MqsR, the motility quorum-sensing regulator of Pseudomonadota, is the toxin of a bacterial toxin–antitoxin pair. The site considered here spanned a helix, several strands and their neighbouring loops.

Target sequence: MEKRSAHYDLDDIKDVVARLGIRAFTRSSIDGGAEMGLASREMIAVVLGVERGMFYKSMTTYQDHKVWQDVYHVPTRAGPAYVKFTLRSSGSVVISFKRL

Starting minibinder, 94 residues: QLFASSEAYRDFIRGFKAAAEVSPGDLNSPEFREVYARLARAQGLSSADEALEAILTSEDVVEDFASQIDDTPKDSPLHKGLAAFLDESKKRRQ

Structure prediction before any mutation:
């Protein structure tokens, strides 16, 4: 399923990222940002600077059609990034970070 | 803590992707079993079977694969491999 509105409050996502730093990112997200030439602190800063107008779409997960993922297209110094979020009680909340 | 470094994880991922290209969705193929054997040697585990069980029950790996599958073309060999892995992992979590 897809929809044209963000499922998660962007400020709530940013609160987790501010608290956990790079631990809020999946391993592939860290690798994707590194492939763009961004250091971990730069990836964190990129996420903390995401704006609502950068929203692209929301989609449900393969494993659970009741769980949503919000996709943003985010400018960075290394070019535009595909950044995807989910908000959950534990685990990473930045679940994609890679060159658009 | 299954992976001591990002390099170890990237090596595992490269192997997983390569095995999926040859034997998409067949986690027991010789190509996939070599991935587990290599992981076992790199991480000091006693067997390919132990390595496979370790990744199937690793929250970090499962979460990462779950995020990757939603960004992977549905008709690709990698998607089939990720789907097979996630379905098998789900059996462990009941």

Binder helix 1 lay against target R27 and D31, helix 4 ran from target T26 and S28 across the strands bearing K84 and I95, and helix 5 met the target loop at Y62 and Q63. All structures and binding outcomes came from a computational model, not from experiments.

## Round 1

The starting design, as the current lead, received S to T at position 67. The serine had rested against target I95 and hydrogen-bonded to its backbone. Predicted binding was reduced. Threonine still touched I95 but lost the bond, and binder D64 lost contacts with target T26 and S28, suggesting that the added methyl group unsettled helix 4.

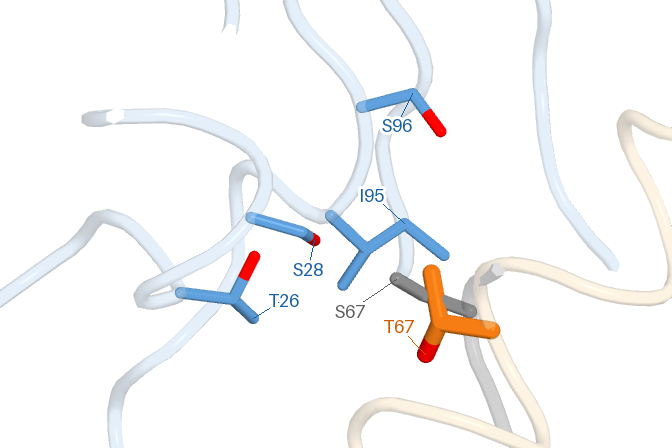
S to T at position 67 near target T26, S28, I95 and S96, with the old side chain gray, the new one orange and target residues blue. Only one of the repeated predictions is pictured each time, with dashes for its possible hydrogen bonds; some don't hold up in repeat predictions, and the text doesn't count them.

## Round 2

The edits were A to Y at position 66, Q to R at 68 and H to L at 79. The old residues had grazed target Q63, contacted S28 and leaned on Y62, respectively. The variant was predicted to bind more weakly. Tyrosine reached target Y62 and Q63, but the other two positions disengaged and binder D64 lost hydrogen bonds, which probably outweighed the gain.

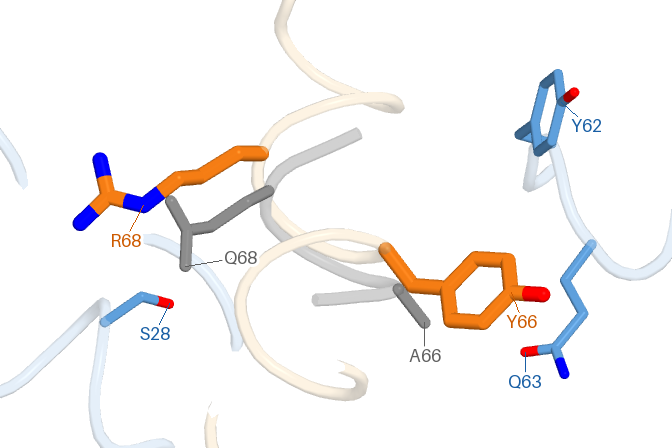
A to Y at position 66 and Q to R at 68, with target S28, Y62 and Q63.

## Round 3

This round combined R to Q at position 10, D to R at 60 and D to T at 70. Binder R10 and D60 had formed salt bridges with target D31 and R27, while D70 had hydrogen-bonded to target Q69 and the Y62 backbone. Predicted binding was greatly reduced. The model could not place the binder reliably, perhaps because several polar anchors disappeared together.

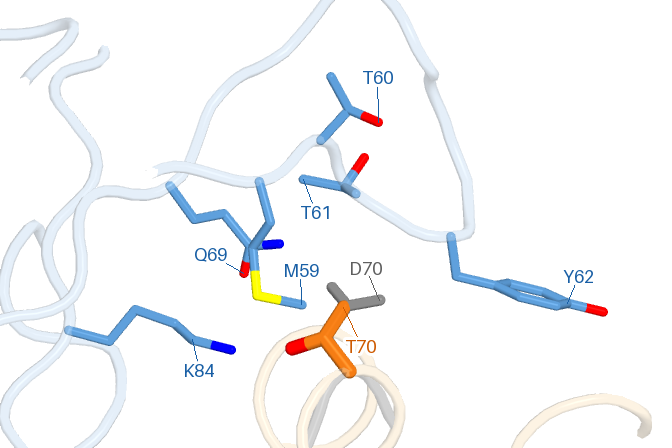
D to T at position 70, overlaid on the earlier pose near target T61, Y62 and Q69.

## Round 4

Next came D to E at position 64, D to S at 70 and L to Y at 86. Binder D64 had hydrogen-bonded to target T26 and S28, D70 had held the Y62 loop, and L86 had touched Q63. By the model, this variant was far less likely to bind. Its placement was uncertain, and no single edit could be blamed.

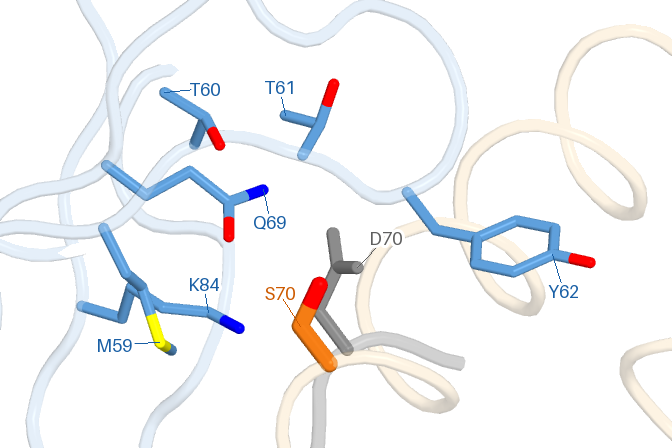
D to S at position 70, with target T61, Y62 and Q69.

## Round 5

Helix 4 received E to P at position 63, D to R at 64 and D to E at 70, replacing a salt-bridge partner of target R88 and both hydrogen-bonding aspartates. The result was far inferior by the score. No dependable arrangement emerged. Proline may have distorted the helix, although either other edit could also have been responsible.

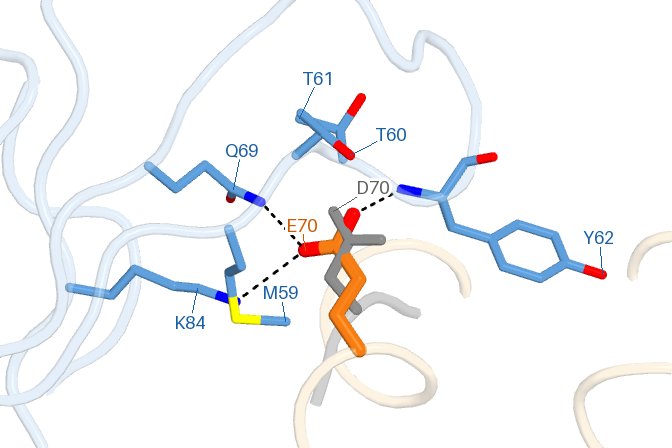
D to E at position 70, with target T61, Y62 and Q69.

## Round 6

The edits were S to N at position 5, A to V at 8, E to L at 63 and S to T at 67. Binder S5 had brushed target R27, A8 had no regular partner, E63 had paired with R88, and S67 had bonded to I95. A weaker binder was expected. Leucine lay against target R88, while N5 and V8 made no lasting contact. Threonine again lacked the I95 backbone bond, a plausible cause given round 1.

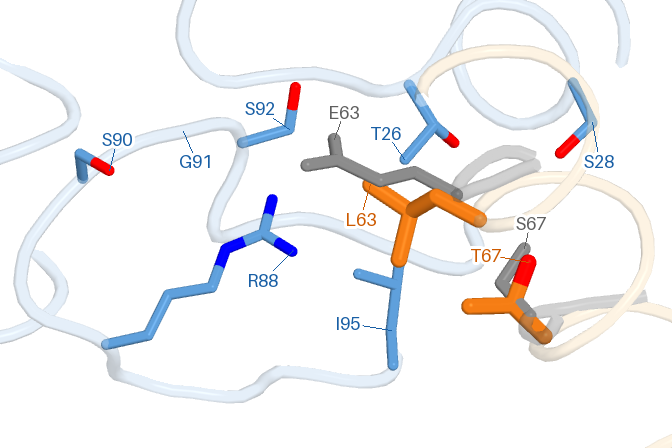
S to T at position 67 and E to L at 63, with target T26, R88 and I95.

## Round 7

E to L at position 63 was then tried alone, replacing the glutamate paired with target R88. Predicted binding was improved, and the variant became the current lead. Leucine nestled among target T26, R88 and I95. Covering their nonpolar surfaces was apparently worth more than the salt bridge, a benefit that the accompanying edits had masked in round 6.

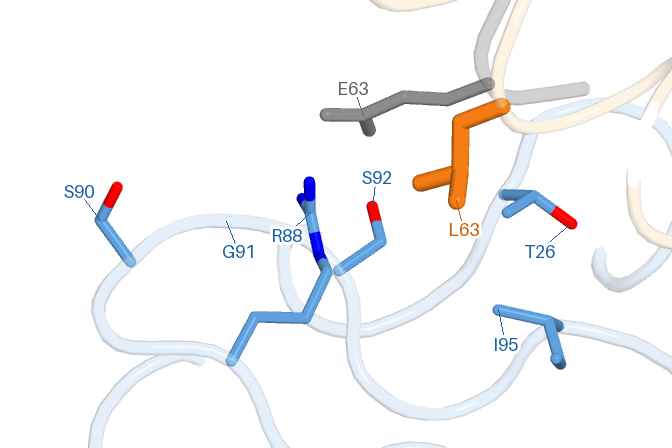
E to L at position 63, with target T26, R88 and I95.

## Round 8

The single edit was L to Q at position 86, where leucine had lain against target Y62 and Q63. The variant was predicted to bind much more weakly, and could not be positioned with confidence. Glutamine is similar in size but polar, so this position probably depended on hydrophobic packing, against the target or within the binder.

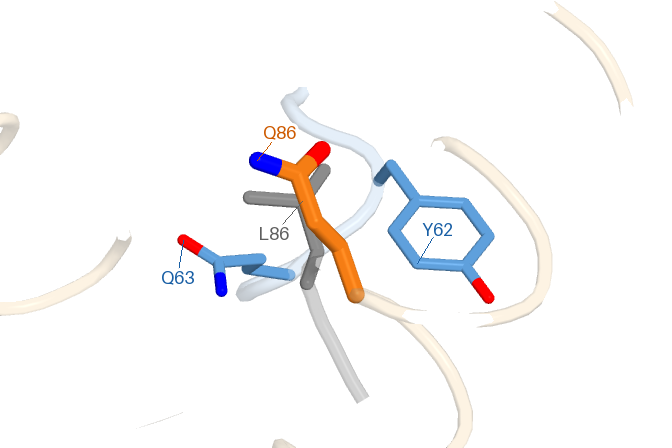
L to Q at position 86, overlaid on the earlier pose beside target Y62 and Q63.

## Round 9

This round made S to N at position 5, S to T at 6, Q to E at 43 and I to L at 55. Both serines had skimmed target R27, and S6 also D31; the others had no stable target contact. The variant was superior by the score and became the current lead. Binder T6 hydrogen-bonded to target R27, and binder D64 settled against target T26. The new bond may have helped, but its contribution was not isolated.

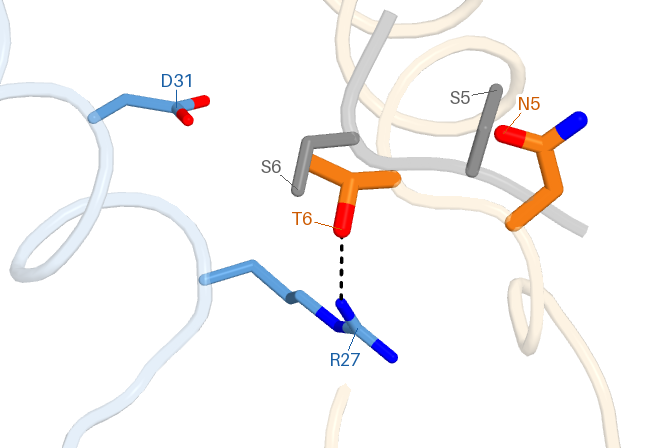
S to T at position 6 and S to N at 5, with target R27 and D31.

## Round 10

The edits were Y to E at position 9, L to R at 63, A to S at 83 and K to E at 90. The old residues had met target R27, the patch around I95, Y62 and, faintly, Q63. Predicted binding was sharply reduced, leaving no trustworthy complex. Arginine near target R88 may have been repelled, and lost nonpolar packing could have added to the cost.

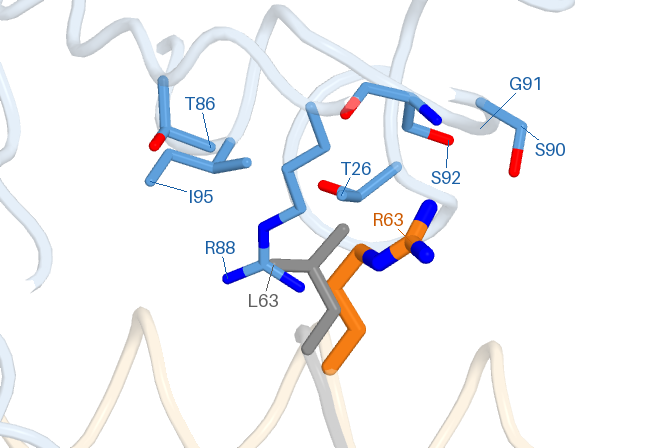
L to R at position 63, with target T26, R88 and I95.

## Round 11

T to Y at position 6 accompanied I to V at 69, L to S at 86 and S to Q at 89. Threonine had bonded to target R27, while the others had bordered target Y62 or Q63. The model rated binding far less likely and left the placement unresolved. Losing binder L86 was a reasonable suspect after round 8.

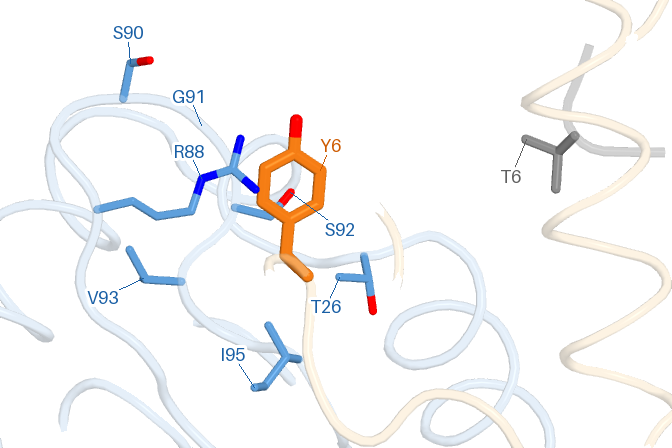
T to Y at position 6, overlaid on the earlier pose, with target T26, R88 and I95.

## Round 12

The edits were Y to W at position 9, I to M at 13 and A to E at 66. Tyrosine had rested on target R27, isoleucine had no consistent partner, and alanine had grazed target Q63 and Q69. Predicted to bind more tightly, this variant became the current lead. Tryptophan kept the R27 contact and hydrogen-bonded to target S28, which methionine just reached. Glutamate formed a salt bridge with target R88, possibly restoring the charge pairing given up in round 7 while leaving leucine in place.

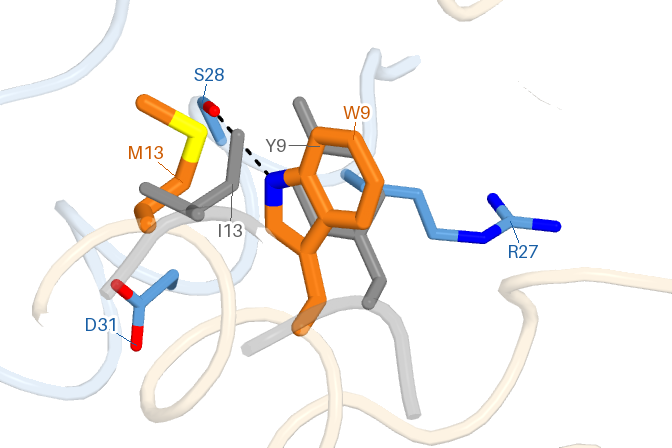
Y to W at position 9 and I to M at 13, with target R27, S28 and D31.

## Round 13

This round combined F to D at position 3, D to M at 64 and R to Q at 93. The backbone of binder F3 had bonded to target R27, D64 to S28 and R93 to Q63. A much weaker binder was expected. Glutamine kept its bond, but position 3 disengaged, and methionine covered target T26 through S28 without hydrogen bonding. Leaving those polar groups unpaired was probably costly.

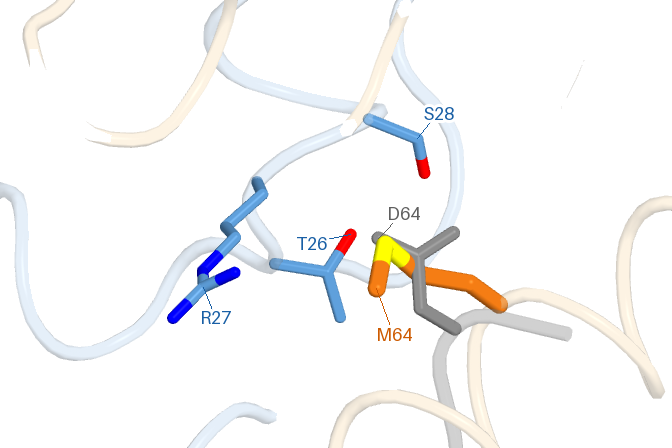
D to M at position 64, with target T26, R27 and S28.

## Round 14

The edits were T to S at position 6, E to R at 34 and E to A at 66. Binder T6 had by now only brushed target I30 and D31, E34 had no regular partner, and E66 had paired with R88. Predicted binding was essentially unchanged, so the current lead stayed. The salt bridge vanished while binder L2 and F3 gained contacts with target R27; either the bridge mattered little or these compensated.

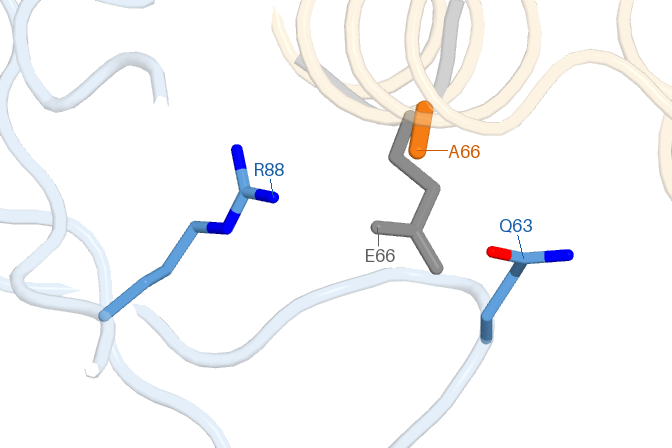
E to A at position 66, with target Q63 and R88.

## Round 15

W to Y at position 9 came with V to K at 22 and L to E at 63. Tryptophan had engaged target R27 and S28, valine nothing consistently, and leucine target T26, S92 and I95. The variant was far inferior by the score. Tyrosine lacked the S28 bond, while glutamate bonded to target S90 and S92 and took over R88 from binder E66. These polar contacts apparently could not replace hydrophobic packing, consistent with round 7.

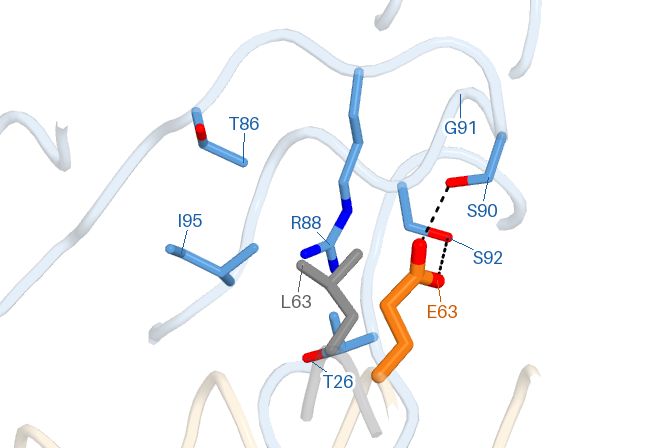
L to E at position 63, with target R88, S90, S92 and I95.

## Round 16

S to T at position 67 was applied to the current lead, whose serine had hydrogen-bonded to target K84, S96 and the I95 backbone. Predicted binding was greatly reduced. Threonine kept the I95 bond this time but lost the side-chain bonds to K84 and S96. As before, its branched shape seemed to fit this polar network poorly.

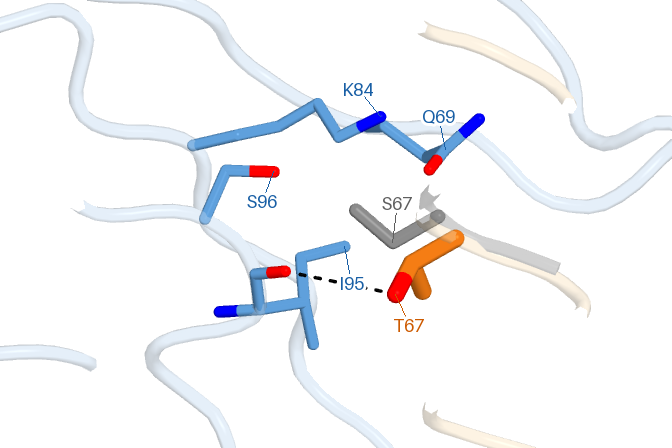
S to T at position 67, with target K84, I95 and S96.

## What the predictions favored

The best design came from round 12 and carried the edits of rounds 7, 9 and 12. Its predicted binding was greatly improved over the start, with a confidently modelled interface.

Final sequence: QLFANTEAWRDFMRGFKAAAEVSPGDLNSPEFREVYARLARAEGLSSADEALEALLTSEDVVLDFESQIDDTPKDSPLHKGLAAFLDESKKRRQ

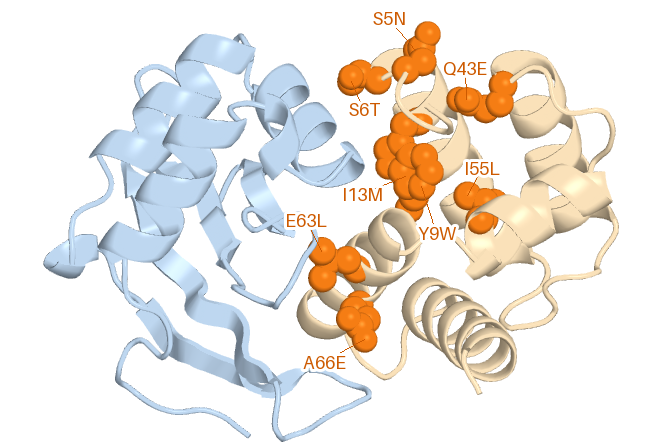
The final complex, with the target pale blue, the binder pale orange and side chains that differ from the start as orange spheres.

The predictions favored an interface centred on binder helix 4. Single edits gave the clearest preferences: hydrophobic leucine at 63 against target T26 and I95, small unbranched serine at 67 beside target K84 and S96, and, on helix 5, leucine at 86 near target Y62 and Q63.

Combined edits less directly supported short, hydrogen-bond-accepting aspartates at 64 and 70, facing target S28 and the Y62 loop, and tryptophan at 9 against target R27 and S28. Binder R10 and D71 paired with opposite charges on target D31 and on K84 and K98, respectively, but neither was tested alone. Glutamate at 66 appeared replaceable.

The changes to avoid, by these predictions, were threonine at 67, a charge at 63, a polar residue at 86 and, less certainly, any replacement of the aspartates at 64 and 70.